The target is an MmcQ/YjbR family DNA-binding protein from Actinomycetes: MASPDDVRTVALGLPEVDEKPHFGMPAFRVADKGFASVTKDHRRLFLHLDVADIEAELVHGDCQRLTRGATLIGLDADLMALDAERLQRLLLAAWRHRAPKKVLGRYES

The starting minibinder is: MSELLEEFKRLIRRAKNPEERRELEEYMEEFEKEMAPIAAEPSAARRRRKEEDLMFWFQLYVRSLRRASQ

Predicted complex (target, then binder):
């Protein structure tokens, strides 16, 4: 369904986003803060999200929690299971979560 | 930090073939190359944040390998 090119197109369309791959994985950051990446095999999408967005998405039963130690930080989603609308919604939510307040102010005004 | 690195070194030793081993070694080299300028960051708070970010990306990479090997 969604491809790595879809992820790149949506992410780079958001303010202050650039791409800097890590360990062969496409990765996207807003003002030097990572918010999304795709595994090298192009199957998984990793997203940094606030807890409310994570819990809401987990209700669908098709995503996994992404943790750093004991801390819930995001989602691990099957990229092939995402349609265009869901991908756009999740990437925007991840970007909003990581974007500095100054950047958010310009976007939402 | 050293726990994740030790796990990755074990993955290198257990690589199924020379091509996989070389790829893993190249990404170990990338990790070291990315860490070097972070260690030189004079602000302790920024240094810690950057180290945590790099370790996070490296953790995601290791996570992707576990899924592939499972």
């Amino acid at each position: 369904m969604a491809s790595p090119d879809d992820v790149r197109t949506v992410a780079l369309g958001l303010p202050e986003v650039d791409e800097k791959p890590h360990f062969g994985m496409p990765a996207f950051r807003v003002a030097d803060k990572g918010f999304a990446s795709v595994t090298k095999d192009h199957r998984r999408l990793f997203l940094h999200l606030d807890v409310a967005d994570i819990e809401a998405e987990l209700v669908h039963g098709d995503c996994q929690r992404l943790t750093r130690g004991a801390t819930l930080i995001g989602l691990d989603a099957d990229l092939m299971a995402l349609d265009a609308e869901r991908l756009q919604r999740l990437l925007l939510a991840a970007w909003r979560h990581r974007a500095p307040k100054k950047v958010l102010g310009r976007y939402e005004s | 930090m050293s726990e994740l690195l030790e796990e990755f070194k074990r993955l290198i030793r257990r690589a199924k073939n020379p091509e996989e081993r070389r790829e893993l070694e190249e990404y170990m080299e990338e990790f070291e190359k990315e860490m070097a300028p972070i260690a030189a960051e004079p602000s302790a708070a920024r240094r810690r944040r950057k180290e945590e970010d790099l370790m996070f990306w490296f953790q995601l990479y290791v996570r992707s390998l576990r899924r592939a090997s499972q």

All structures and effects described here are unverified predictions from a structural model, not measurements.

## Mutant 1: E23D and L60K

Binder E23, in helix 2, forms a salt bridge with target K40, while L60, in helix 3, packs against target F46 and L66. Together, E23D and L60K are predicted to weaken binding greatly. No reliable pose emerges. Burying lysine among nonpolar groups is probably costly, though the shorter acid may also contribute.

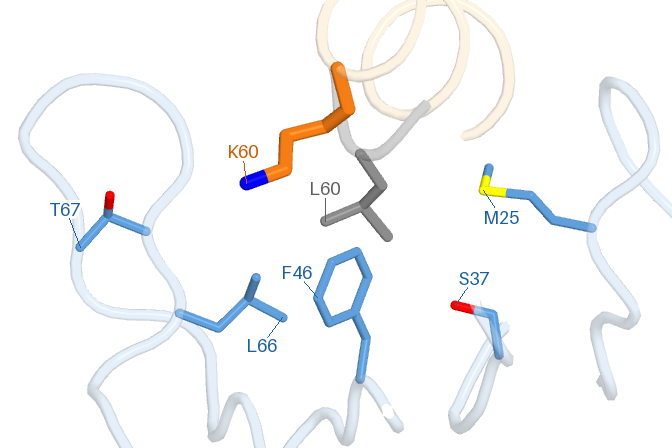
L60K near target F46 and L66, with the old side chain gray, the new one orange and target residues blue. Here and below, any dashes link polar atoms that lie close in one sampled model; the discussion ignores those that don't recur across predictions.

## Mutant 2: F56W

Binder F56, in helix 3, lies against target H48 and I73. F56W is a neutral change for predicted binding. The larger ring adds target L47 and L66, but binder Y27 and Q59 lose hydrogen bonds, perhaps offsetting the gain. The starting sequence remains the working design.

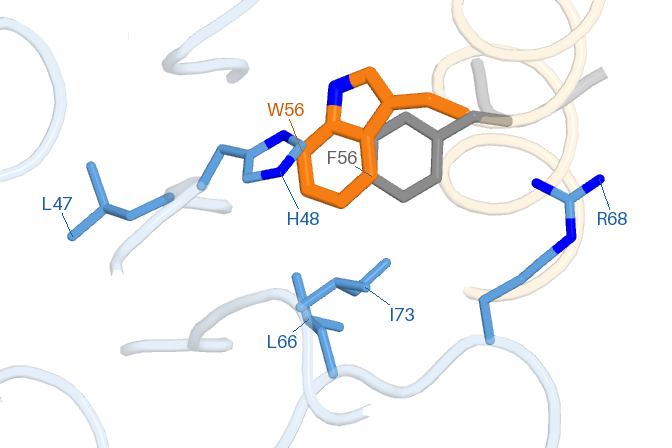
F56W with target L47, H48, L66 and I73.

## Mutant 3: L60I

L60I moves the branch point of the side chain resting on target F46 and L66. The complex is likely about as tight as the working design's. Isoleucine keeps both partners and adds target M25, suggesting some tolerance of shape in this nonpolar patch.

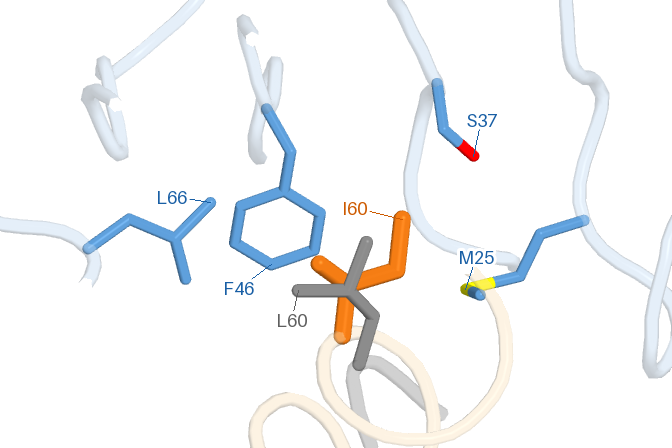
L60I with target M25, F46 and L66.

## Mutant 4: L60M

L60M offers target F46 and L66 a flexible, unbranched chain instead of leucine. Should the binder carry it, its predicted affinity will hold roughly steady. Methionine retains both contacts, so hydrophobic character seems to matter more than exact shape. Leucine stays.

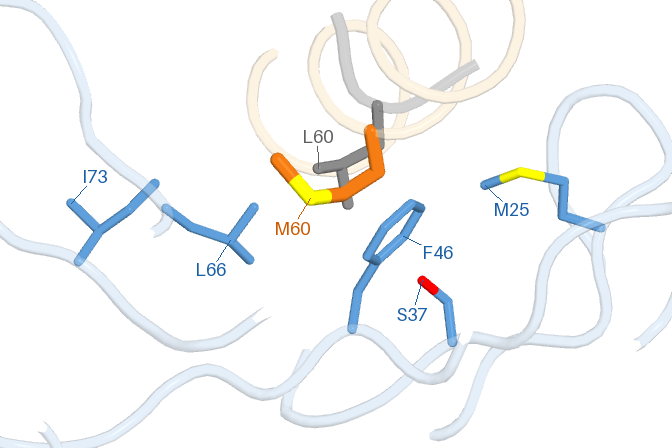
L60M with target F46 and L66.

## Mutant 5: Y27V and E30W

In binder helix 2, Y27 packs on target F23 and G24 and hydrogen-bonds to K40. E30 touches target F23 and hydrogen-bonds to its backbone. All told, the Y27V/E30W variant is predicted to bind more weakly. Its pose is uncertain. Valine may cover the target loop poorly, or tryptophan may crowd it.

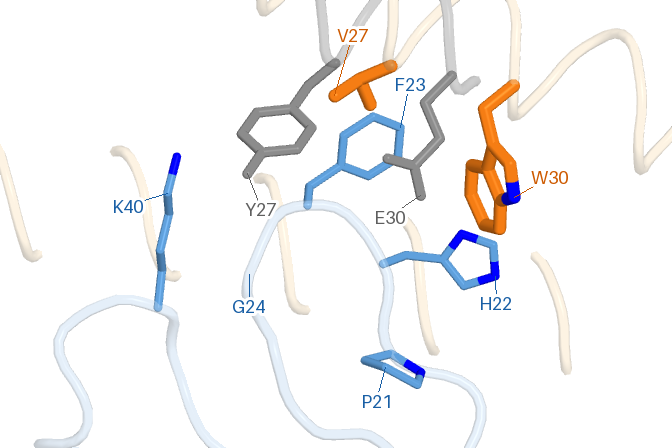
Y27V and E30W with target F23, G24 and K40.

## Mutant 6: F31L

Binder F31, in helix 2, is another neighbor of target F23. At first pass, F31L seems binding-neutral in the model. Leucine maintains the contact, so an aromatic ring appears unnecessary here. The working design is unchanged.

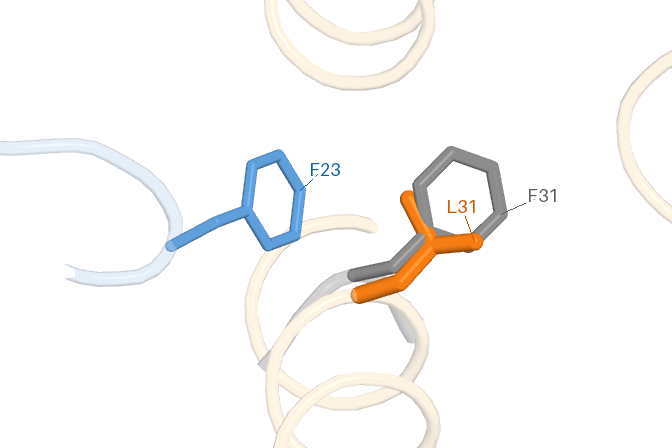
F31L with target F23.

## Mutant 7: Y61K

Binder Y61 meets target F23 from helix 3. Y61K is predicted to strengthen binding. Lysine still packs on F23, adds target M25 and hydrogen-bonds to the F23 backbone. It probably suits this loop because its hydrocarbon stem can lie along nonpolar side chains while its amine reaches a carbonyl.

Elsewhere, binder Y27 loses its hydrogen bond to target K40, while binder E52 and D53 engage target R68 and R98, respectively. Y61K enters the working design.

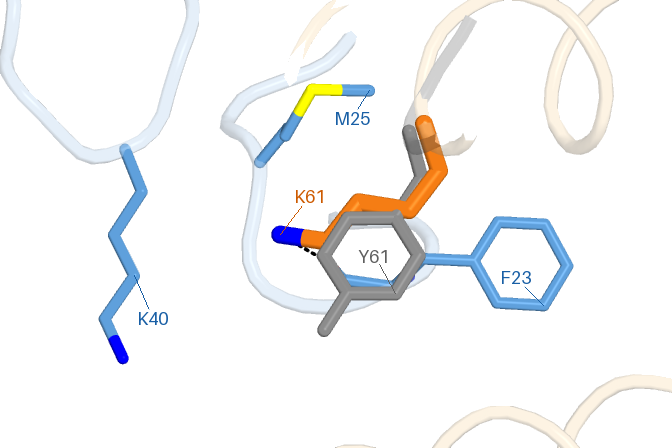
Y61K with target F23, M25 and K40.

## Mutant 8: E30Q and D53A

Binder E30 hydrogen-bonds to the backbone of target F23, and D53, in helix 3, pairs with target R98. Introduced together, E30Q and D53A are a major setback for predicted binding. The model cannot place the binder confidently. Both mutations remove a negative charge, plausibly weakening these polar anchors, but their effects cannot be separated.

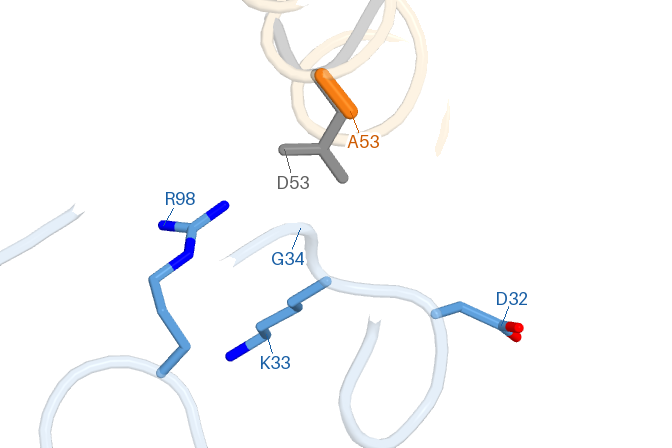
D53A laid onto the earlier design's pose, with target G34 and R98.

## Mutant 9: E52D, K61R and R63E

In binder helix 3, the E52 backbone hydrogen-bonds to target R68, and K61 holds target F23 and M25. R63 packs on target F46 and L66, hydrogen-bonds to Q64 and forms a salt bridge with D76. With E52D, K61R and R63E, the complex is likely far looser than the working design's. No dependable pose results. Repulsion between binder E63 and target D76 is one possible cause among the three changes.

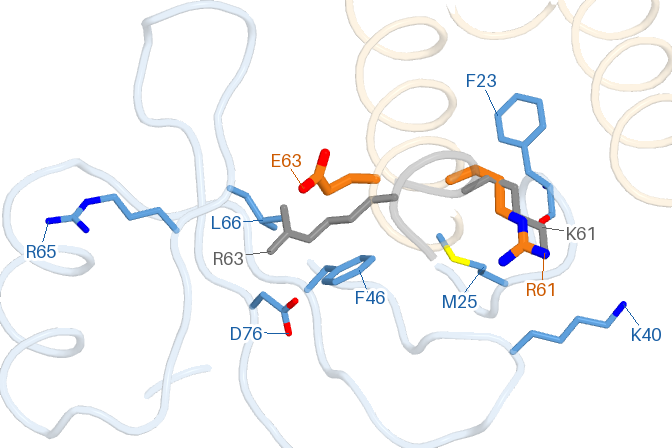
K61R and R63E with target F23, M25, L66 and D76.

## Mutant 10: Q59D

Binder Q59, in helix 3, hydrogen-bonds to the backbone of target T67. Should the binder carry Q59D, its predicted affinity will fall. Aspartate only grazes target T67 and R68, and binder W57 loses a hydrogen bond to target H22. In this setting, the short acid apparently finds no good partner.

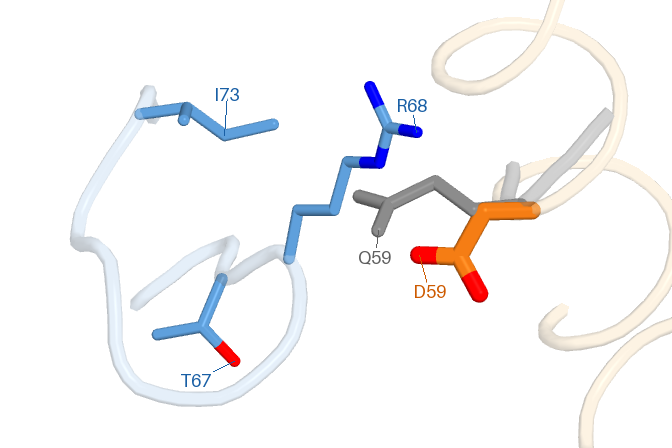
Q59D with target T67, R68 and I73.

## Mutant 11: F56P

F56P replaces the ring lying against target H48 and I73 with proline. Overall, this variant is expected to bind much more weakly. Its placement is unresolved. Proline offers less packing surface and lacks the amide hydrogen needed within a helix, so it probably disturbs helix 3 as well.

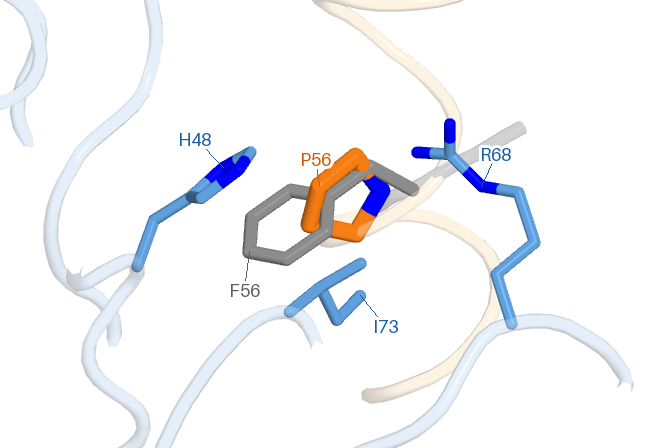
F56P laid onto the earlier design's pose, with target H48 and I73.

## Mutant 12: E23P and E30R

Binder E23 pairs with target K40, and E30 with the backbone of target F23. A first look at E23P with E30R suggests severe harm to predicted binding. No convincing pose appears. Proline removes the salt-bridging acid and may distort helix 2, while arginine cannot accept a hydrogen bond as glutamate does. Either could be responsible.

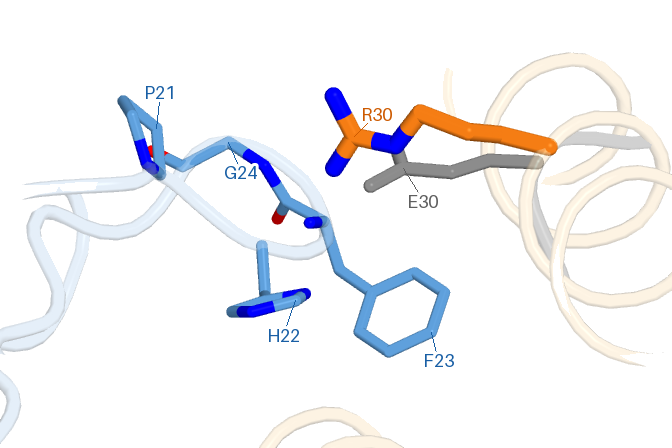
E30R laid onto the earlier design's pose, with target H22 and F23.

## Mutant 13: Q59M and R63I

Binder Q59 bonds to the target T67 backbone, while R63 contacts target F46, Q64, L66 and D76. Q59M and R63I together strengthen predicted binding. Methionine packs on target R68 and isoleucine on L66, while binder S64 gains target F46 and binder R67 bonds to the target R65 backbone.

Nonpolar packing along this strand seems to outweigh the lost polar contacts, including the salt bridges of binder R63 and D53. Neither mutation can be credited alone, and both join the working design.

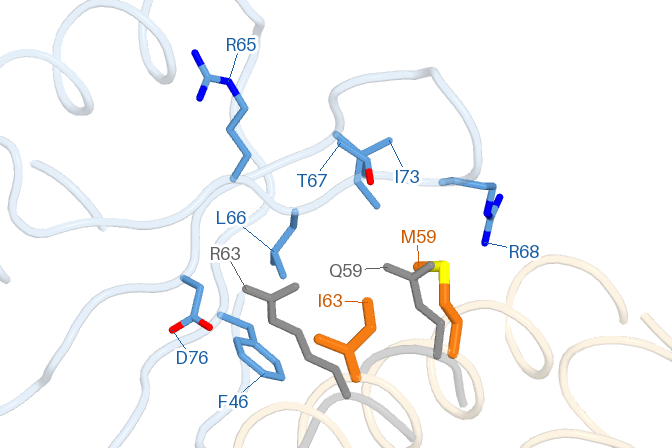
Q59M and R63I with target L66, T67, R68 and D76.

## Mutant 14: R49E, F56W and W57H

In binder helix 3, R49 makes no lasting target contact, and F56 touches target H48 and I73. W57 packs on target H22, F23, A27 and G34, hydrogen-bonding to H22. Introduced together, R49E, F56W and W57H are a large improvement for predicted binding.

W56 spreads across target G34, F35, L47, H48 and I73, with hydrogen bonds to H48 and the I73 backbone. H57 touches only target H22 and F23, and E49 makes no steady contact. Binder D53 regains target R98 and bonds to the G34 backbone.

F56W alone was neutral in the starting design, so context seems to matter: shrinking residue 57 may let its neighbor settle toward target G34. All three mutations enter the working design.

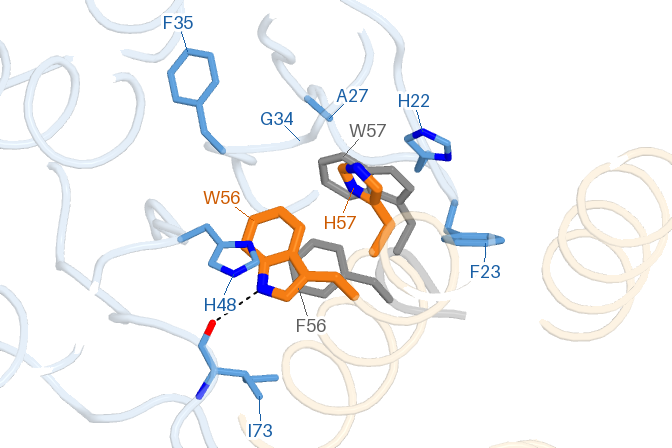
F56W and W57H with target H22, F23, G34, F35, H48 and I73.

## Mutant 15: M35A, K61Y and R67M

Binder M35, in helix 2, has no steady target partner, and K61 grips target F23 and M25. R67, in helix 3, hydrogen-bonds to target Q64 and the R65 backbone and pairs with D76. With M35A, K61Y and R67M, the complex is likely much looser than the working design's.

Y61 keeps only target F23, M67 touches only target F46, and binder L54 slips off F23. Lost polar bonds probably contribute, and A35 might alter the binder's own packing.

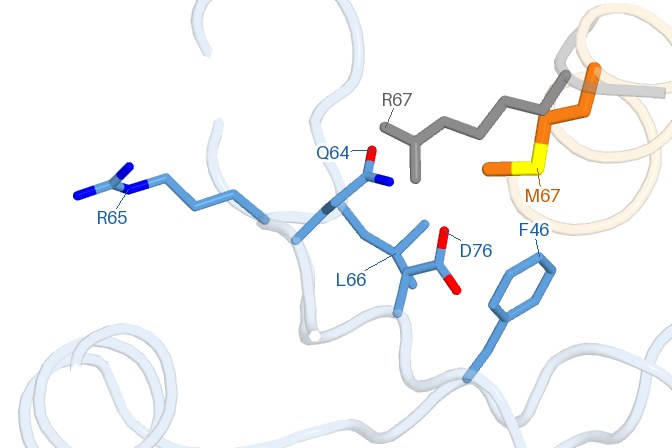
R67M with target F46, Q64, R65 and D76.

## Mutant 16: K61Y

K61Y alone replaces the lysine that packs on target F23 and M25 and bonds to the F23 backbone. With it, affinity is expected to fall. Tyrosine retains only the F23 packing. Although binder Y27 regains its bond to target K40, binder R67 loses one to target Q64. This mirrors mutant 7 and supports keeping lysine.

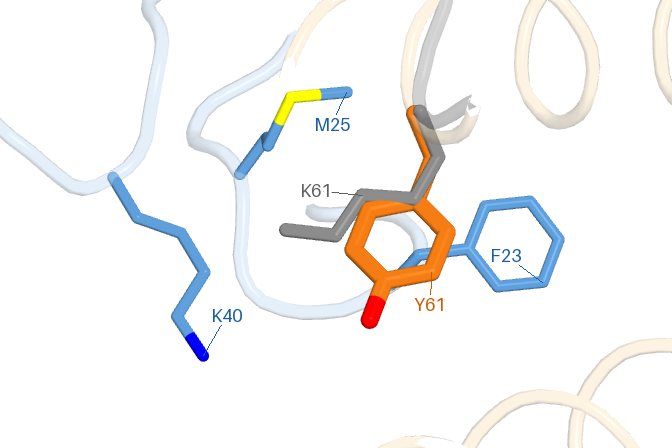
K61Y with target F23, M25 and K40.

## Mutant 17: M59D

Binder M59 rests on target R68 and I73. All told, the M59D variant is predicted to bind about as well as the working design. Aspartate keeps both contacts and forms a salt bridge with R68, which it did not achieve in mutant 10. That pairing may compensate for the smaller nonpolar surface. Methionine stays.

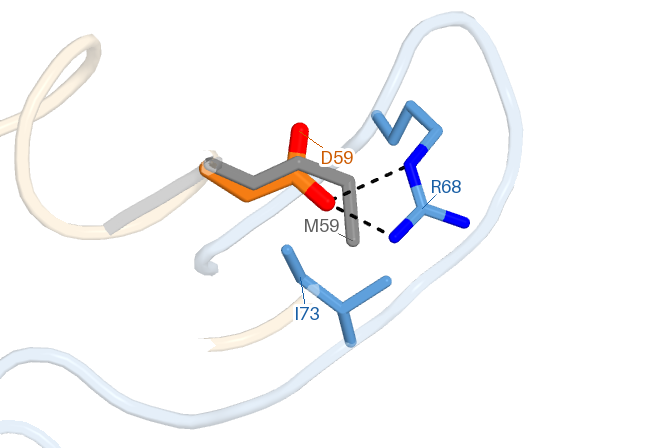
M59D with target R68 and I73.

## Mutant 18: M59D, K61Y and R67M

Binder M59 touches target R68 and I73, K61 holds target F23 and M25, and R67 bonds to target Q64, R65 and D76. On a quick assessment, combining M59D, K61Y and R67M seems to hurt predicted binding.

D59 again pairs with target R68, but Y61 lacks the backbone bond and M67 trades its polar partners for target F46. Since K61Y is unfavorable alone, the cost of R67M remains uncertain.

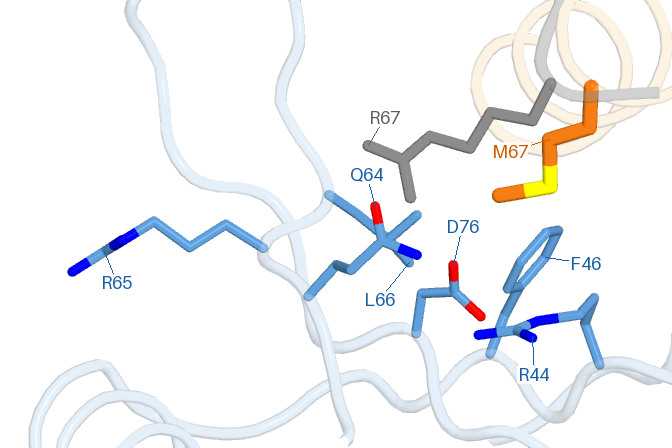
R67M with target F46, Q64, R65 and D76.

## What the target wants

The best design is mutant 14, carrying R49E, F56W, W57H, Q59M, Y61K and R63I. It is predicted to bind far better than the start, with a confidently modelled interface.

Its sequence is: MSELLEEFKRLIRRAKNPEERRELEEYMEEFEKEMAPIAAEPSAARRREKEEDLMWHFMLKVISLRRASQ

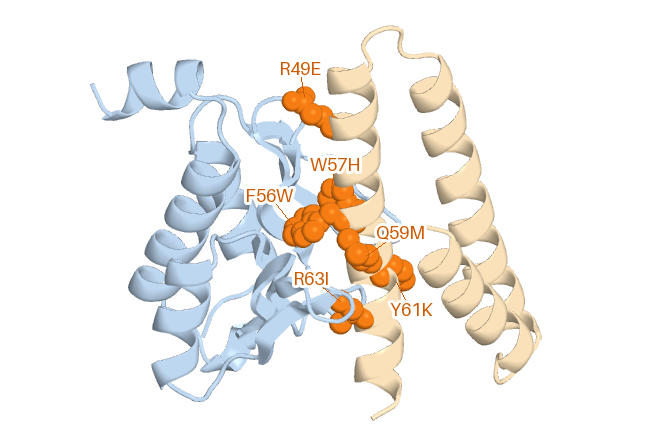
The final complex, with the target pale blue, the binder pale orange and side chains that differ from the start as orange spheres.

The predictions favor surrounding target F23 with binder Y27, F31, L54, H57 and F58, although leucine also serves at 31. Binder E30 and K61 bond to the F23 backbone, and lysine over tyrosine at 61 is the best-isolated preference.

Along helix 3, they favor tryptophan at 56 against target H48 and I73, in combination with histidine at 57 and glutamate at 49. Nonpolar residues suit 60 and 63, facing target F46 and L66. Position 59, beside target R68, takes methionine, or aspartate where a salt bridge can form.

Binder E23, D53 and R67 pair with target K40, R98 and D76, respectively, and appear worth retaining, though none was changed alone. The predictions argue against proline at 56. More tentatively, because these changes came in combinations, they disfavor proline at 23, lysine at 60, an acid at 63 and replacing E30.